The target is a SWIM-type domain-containing protein from Haloferacales.

Target sequence: MRRKTTLPPDGLTGRARRARVEPMAVRPLRDGRYVVETDGGTYVVDVEARTCTCPDNAIRHARCKHLRRVAIEITTGLVPPPGRRRATCAVCGDETFVPMDASGPQLCHEHEHHAGDLVHDRETGSLLVATRALHTRADETQTEVGRLVSEFESNTEYGDHEPVFEAVYLDSLPADAGLSKLGSLHTYRFPASRLQRVERGFVGTRSLSEYLAHA

Starting minibinder sequence: MRRRRRKGWPLIYKNLSDEEIEEILRLLERYGIEATVKEPDIEERRRRRRRRRRRVVIIDVGDELPEELL

Co-folded model of the target and the binder:
Amino acid sequence: MRRKTTLPPDGLTGRARRARVEPMAVRPLRDGRYVVETDGGTYVVDVEARTCTCPDNAIRHARCKHLRRVAIEITTGLVPPPGRRRATCAVCGDETFVPMDASGPQLCHEHEHHAGDLVHDRETGSLLVATRALHTRADETQTEVGRLVSEFESNTEYGDHEPVFEAVYLDSLPADAGLSKLGSLHTYRFPASRLQRVERGFVGTRSLSEYLAHA
Amino acid sequence: MRRRRRKGWPLIYKNLSDEEIEEILRLLERYGIEATVKEPDIEERRRRRRRRRRRVVIIDVGDELPEELL
């Protein structure tokens, strides 16, 4: 730990003020604990257990300045919460926090799409449903015609480096669809930033059991 | 984590009746497949119309579908 930081005071006093104004360096551990380095010592904080190895917590059982500081840094986004790690979005370079065991390209909220998400194509305005993340780059991913996703003129505004997602156009769905047509949907491949999720895009969402209980 | 459910491909249907959707869900339930039913809020749907022409239903499944259902 190389740098000790302070945070702005907000008219607070006592432990709450010291948690903000005293220089502390907070470093996450891989097991969901945090090392807090101060001029007066180095302590281990366990956020989920609400414990700290410092005397104020370990002996007096107070919510010490170290516990408070770690909580502040989590809520303000300076360190990842338990179970997450720092990563850089593969599309835009923004900092994000991902699950500790995440694999594949790391993506911020704006660029991570999941199967079943309703999305717009930014180039055409068309509605689609995302079906699969390919985890490959637009300059490495072919379409069915053999061209790379990055080679299409419609994709010149998006990075060649972007992870690719598959999706289906809602307008291309057959008029009569049943289980026997599950494999007939034609998917298209898009750079991550070409797709934008539609907020509040569903009339309702019900689990299978909720649906059948009302039928 | 003892066991992670592998997410299946979303099932996407157009112009199915509520009864047909229910039949699909009962089939998924019989196979123990978790699912979530979603309906996009598209323009044909925003105002109550006398007749729905392009109702789309998305069923997000929690598991890969067995071959019998494909």

All structures and binding outcomes here come from computed models of the complex, not from measurements.

Round 1 makes p.Ile12Trp, p.Leu25Tyr and p.Asp41Ser in the binder, and predicted affinity is much lower than for the starting design. The variant cannot be placed reliably on the target. Originally, Ile12 rests against target Val129, Leu173 and Leu185, and Leu25 against target Leu208, Tyr211 and Leu212. Larger aromatics may crowd these hydrophobic sites, although a role for Ser41 cannot be excluded.

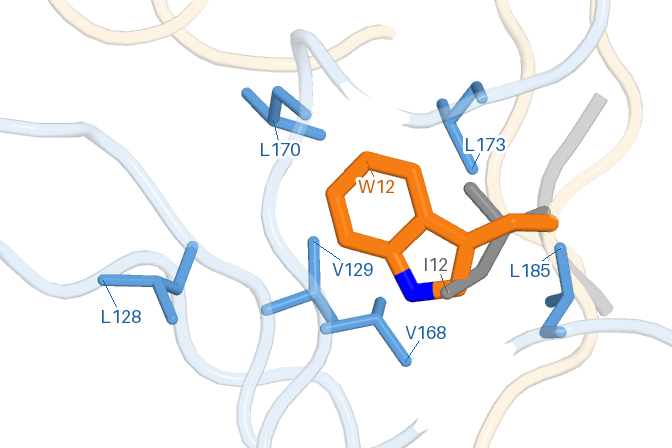
Change p.Ile12Trp, overlaid on the earlier pose near target Val129, Leu173 and Leu185, with the old side chain gray, the new one orange and target residues blue. Dashes in these pictures mark polar contacts in a single prediction; the description keeps to bonds found in a majority of the models.

Round 2 brings p.Gly8Pro, p.Pro40Tyr and p.Glu44Leu. Predicted affinity increases greatly, and all three carry forward. In the binder's second strand, Tyr40 keeps proline's contacts with target Leu118 and Phe202, reaches Val198 and hydrogen-bonds to the Leu118 backbone. Pro8 has no stable partner and Leu44 only grazes target Leu127, so the aromatic ring filling a hydrophobic patch is the likeliest contributor, though it is not tested alone.

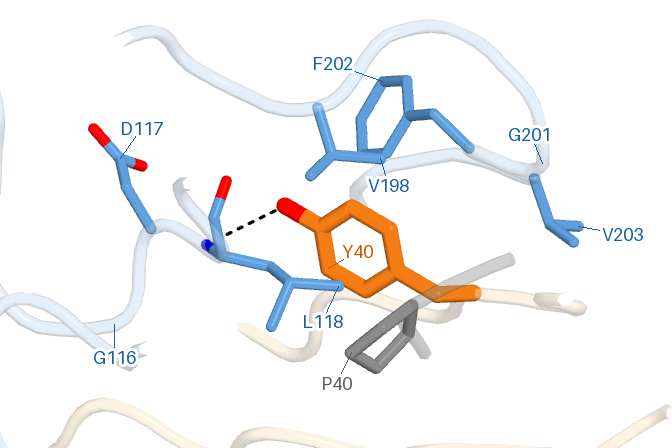
Change p.Pro40Tyr beside target Leu118, Val198 and Phe202.

In round 3, p.Trp9Pro, p.Leu11Ile, p.Asp18Arg and p.Glu39Ile give much lower predicted affinity than the best design so far. No dependable binding arrangement emerges. Proline removes a large side chain that meets target Thr131 and Leu182, and could disrupt the first strand. Isoleucine cannot keep Glu39's salt bridge to target Arg206. Either loss may matter.

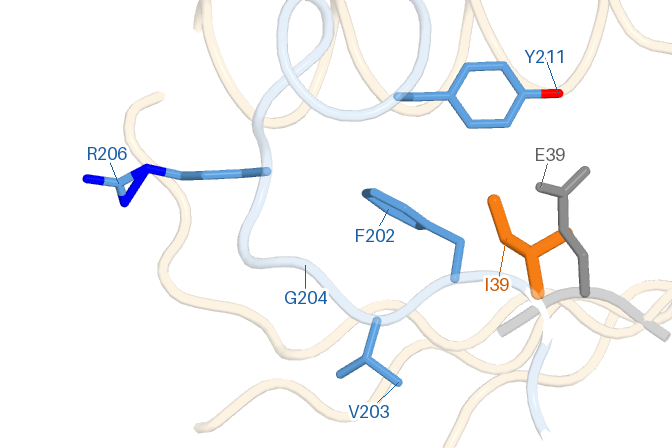
Change p.Glu39Ile near target Val203, Gly204 and Arg206.

Round 4 combines p.Asp18Arg, p.Glu29Arg and p.Tyr40Glu, which together are expected to reduce affinity sharply. The model again settles on no clear complex. Glu40 would put a charge where the ring lies among target Leu118, Val198 and Phe202, a plausible penalty that cannot be separated from the two new arginines.

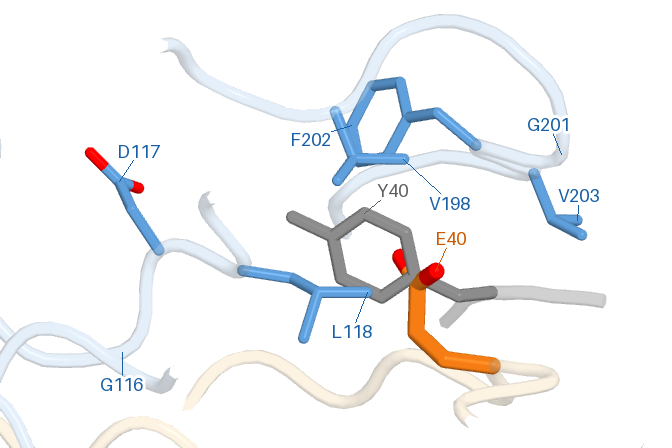
Change p.Tyr40Glu, overlaid on the earlier pose near target Leu118, Val198 and Phe202.

With p.Pro10Leu, p.Tyr40Phe and p.Asp60Asn in round 5, predicted affinity is essentially unchanged, and none is kept. Phe40 loses the hydrogen bond but holds the hydrophobic contacts, suggesting that the ring matters more than the hydroxyl. Leu10 adds target Leu182 and Asn60 hydrogen-bonds to the backbone of target Ala115, while binder Trp9 and Leu11 lose some contacts. Gains and losses may cancel.

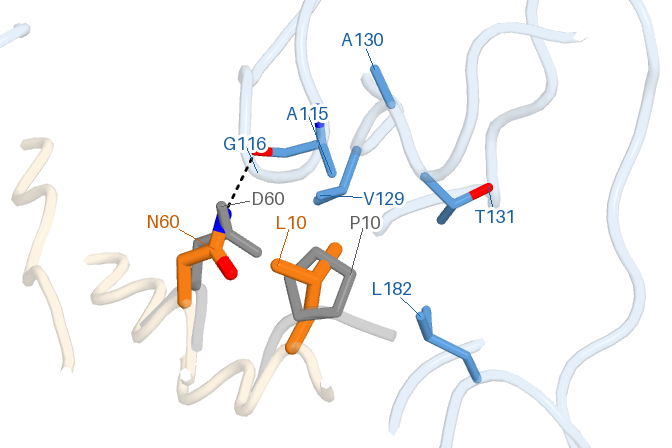
Changes p.Pro10Leu and p.Asp60Asn near target Ala115, Gly116, Thr131 and Leu182.

Round 6 tries p.Val37Leu and p.Glu39Asp, and predicted affinity decreases. Both second-strand residues keep their partners, including the salt bridge to target Arg206, so their own contacts do not explain the drop. Elsewhere, binder Glu22 leaves target Leu212 and Lys38 leaves target Thr205, perhaps reflecting a small shift in fit.

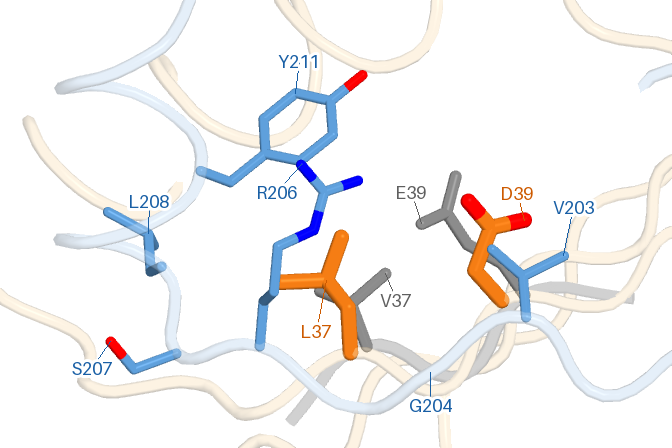
Changes p.Glu39Asp and p.Val37Leu beside target Val203, Arg206 and Tyr211.

Round 7 pairs p.Pro10Leu with p.Asp18Arg. Predicted affinity is higher, making this the best design so far. Leu10 meets the same target residues as proline, Ala115, Gly116 and Thr131, but may suit a strand better. In the first helix, Arg18 lies against target Tyr211, which aspartate only brushes, despite the like charge of target Arg206 nearby. Arg18 is thus tolerated here, pointing toward its companion changes in rounds 3 and 4.

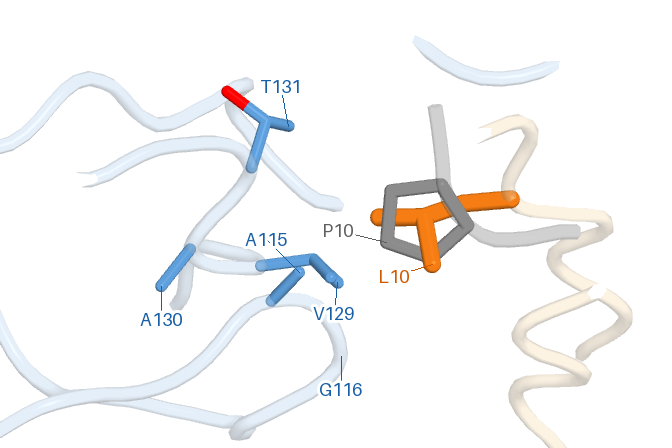
Change p.Pro10Leu beside target Ala115, Gly116 and Thr131.

For round 8, the changes are p.Arg3His, p.Leu25Asp, p.Arg26Lys and p.Lys38Glu, and predicted affinity decreases steeply. The binder's placement becomes uncertain. Asp25 would bring a charge into the hydrophobic contact with target Leu208, Tyr211 and Leu212, while Glu38 would turn a salt bridge with target Asp117 into repulsion. Both are reasonable suspects.

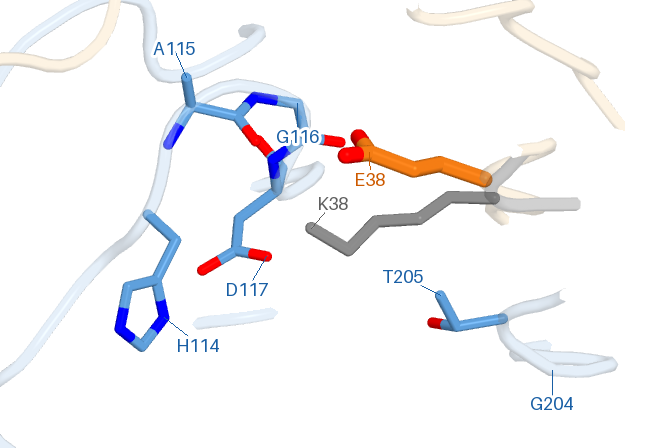
Change p.Lys38Glu, overlaid on the earlier pose near target Asp117 and Thr205.

Round 9, with p.Glu29Lys and p.Thr36Ile, leaves predicted affinity about level and is set aside. Lys29 touches target Leu208 as glutamate does, so the sign of the charge seems unimportant there. Ile36 makes firmer contact with target Ser207 without evident benefit.

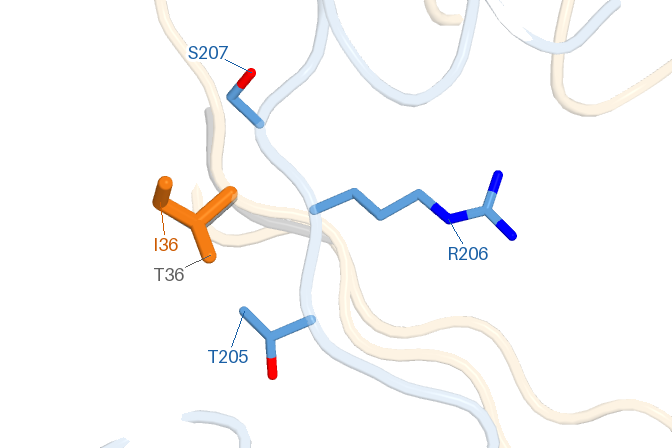
Change p.Thr36Ile beside target Thr205, Arg206 and Ser207.

In round 10, p.Ile21Ser, p.Arg26Thr and p.Val37Tyr are expected to reduce affinity greatly. No trustworthy complex is predicted. Ile21 and Val37 both contact target Tyr211, so serine may offer too little hydrophobic surface and tyrosine too much bulk. Thr26 may also be too short to reach target Leu212.

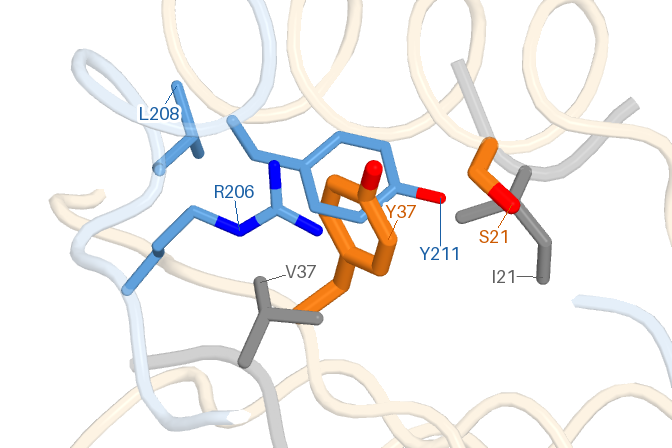
Changes p.Val37Tyr and p.Ile21Ser, overlaid on the earlier pose near target Arg206, Leu208 and Tyr211.

Round 11 introduces p.Lys7Arg, p.Glu29Gln and p.Glu39Tyr, and predicted affinity is lower. Tyr39 keeps the backbone hydrogen bonds and reaches target Tyr211, but gives up the Arg206 salt bridge, while binder Arg18 loses Tyr211. These losses may outweigh Gln29's added contact with target Leu212 and Arg7's new salt bridge to target Glu166, which comes with a like charge, target Arg132, close by.

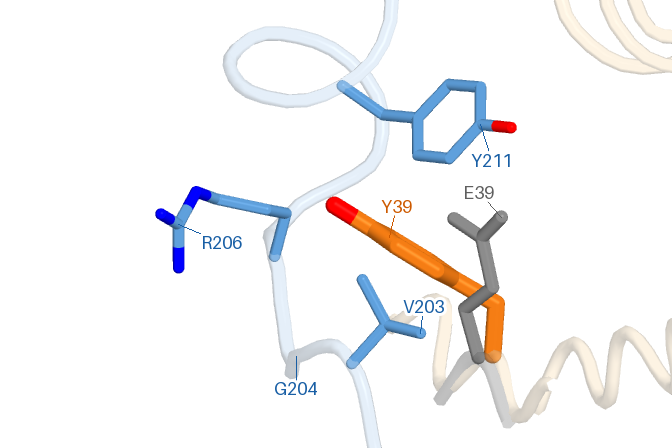
Change p.Glu39Tyr near target Val203, Arg206 and Tyr211.

After p.Arg6Gln, p.Lys7His, p.Leu11Phe and p.Ala35Arg in round 12, predicted affinity is far lower. Arg35 retains its backbone hydrogen bond to target Leu208 but loses alanine's snug contact there, and Phe11 only skims target Leu179. Both sites may prefer the smaller original residue. New contacts from Gln6 and His7 to target Arg132 do not compensate.

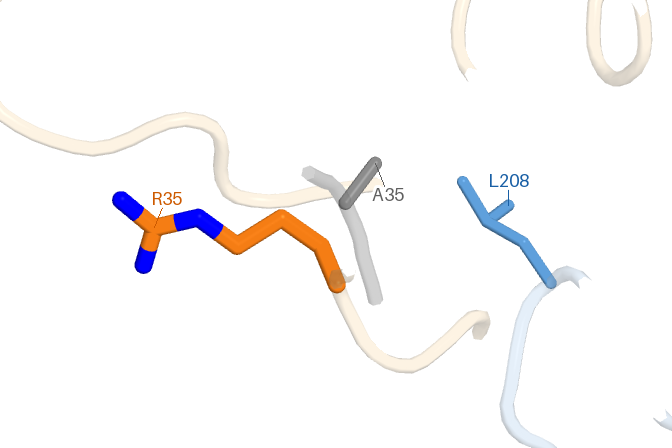
Change p.Ala35Arg beside target Leu208.

Round 13 applies p.Pro8Gly, p.Leu10Pro, p.Arg18Pro and p.Tyr40Phe, a set expected to reduce affinity. Pro10 loses target Ala115, Pro18 largely withdraws from target Tyr211, and Gly8 has no steady partner. Phe40 again lacks the hydrogen bond, but round 5 tolerates that, so undoing round 7's changes may matter more.

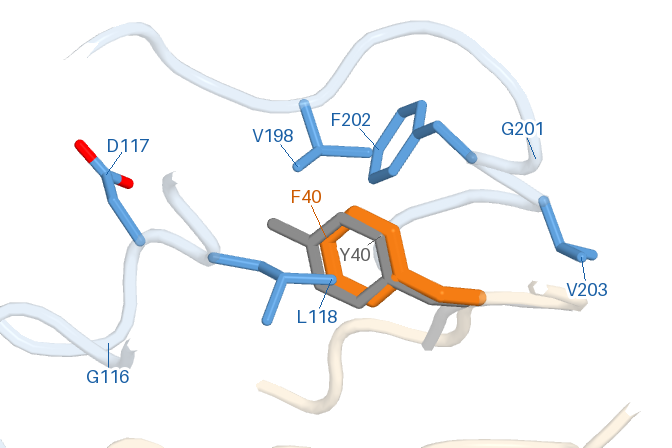
Change p.Tyr40Phe among target Leu118, Val198, Gly201 and Phe202.

Round 14 tests p.Arg3Asn, p.Leu10Trp, p.Glu22Trp and p.Arg26Tyr. Predicted affinity decreases markedly. Trp10 trades target Thr131 for Leu182, Trp22 finds no new partners, and Tyr26 has only a glancing contact with target Leu212. Binder Arg18 also loses target Tyr211. The extra bulk may unsettle the fit, though the contacts hardly explain so large a drop.

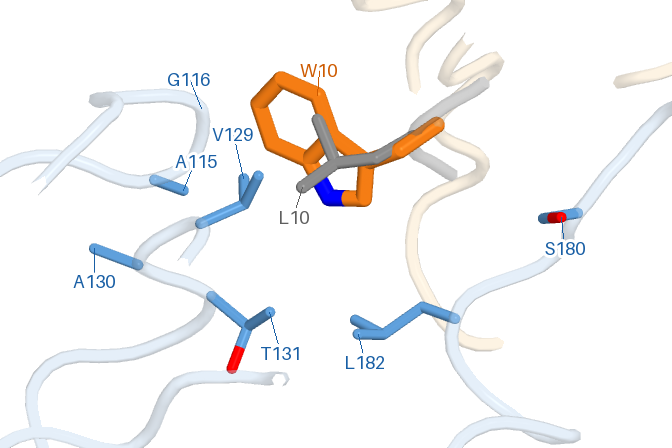
Change p.Leu10Trp near target Ala115, Gly116, Thr131 and Leu182.

Round 15 makes p.Arg5Gly, p.Lys7Glu, p.Glu22Ile and p.Leu27Glu, with no appreciable change in predicted affinity, so the round 7 design stays. Ile22 keeps target Ala215 but loses Tyr211 and Leu212, while Glu7 gains contact with target Arg132, possibly an even trade. Positions 5 and 27 have no lasting target contact before or after.

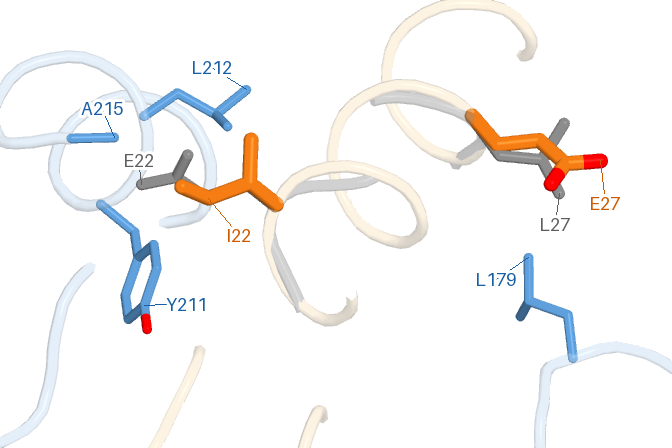
Changes p.Glu22Ile and p.Leu27Glu, shown with target Leu179, Tyr211, Leu212 and Ala215.

In round 16, p.Arg5Gly, p.Lys14Ile, p.Leu16Lys and p.Val37Ile are expected to enhance affinity, and all are kept. Ile37 preserves its backbone hydrogen bond to target Arg206 and its Tyr211 contact, and adds Leu208. Gly5 now forms a backbone hydrogen bond with target Ala133, and binder Arg3 and Arg4 settle against target residues 132 to 135. The same glycine makes no such bond in round 15, so context seems to matter. Ile14 keeps target Leu170 but loses lysine's hydrogen bonds, and Lys16 just grazes target Asp176. No change can be credited alone.

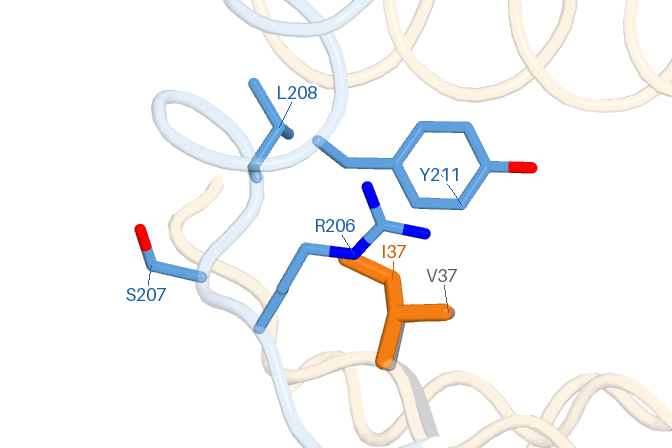
Change p.Val37Ile beside target Arg206, Leu208 and Tyr211.

The round 16 design is the best overall, with predicted affinity much higher than at the start and a confidently modelled interface. It combines the changes from rounds 2, 7 and 16.

Final sequence: MRRRGRKPWLLIYINKSREEIEEILRLLERYGIEATIKEYDIELRRRRRRRRRRRVVIIDVGDELPEELL

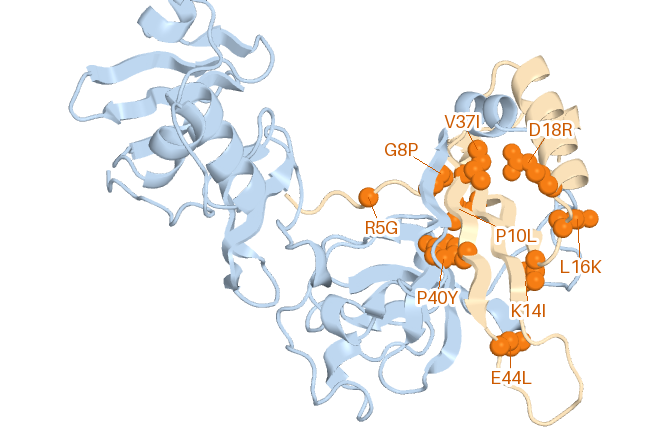
The final complex, with the target pale blue, the binder pale orange and side chains that differ from the start as orange spheres.

For this target, the predictions favor a binder whose residues 35 to 41 form backbone hydrogen bonds along target residues 201 to 208. That stretch does best with a small Ala35, a beta-branched Ile37 or Val37, Lys38 facing target Asp117 and Glu39 facing target Arg206. Position 40 calls for an aromatic ring, tyrosine or possibly phenylalanine, against target Leu118, Val198 and Phe202.

The models also favor aliphatic side chains at binder positions 21 and 25 against the target helix bearing Leu208, Tyr211 and Leu212, with Arg18 alongside Tyr211. In the first strand, Leu10, Leu11 and Ile12 cover target Thr131, Leu179 and Val129, respectively. Positions 27, 29 and 36 appear more permissive.

Because every round combines changes, the cautions are inferences. The predictions argue against bulky aromatics at binder positions 10 to 12, 25 and 37, charges at 25, 35 and 40, proline at 9, and breaking the salt bridges at 38 and 39.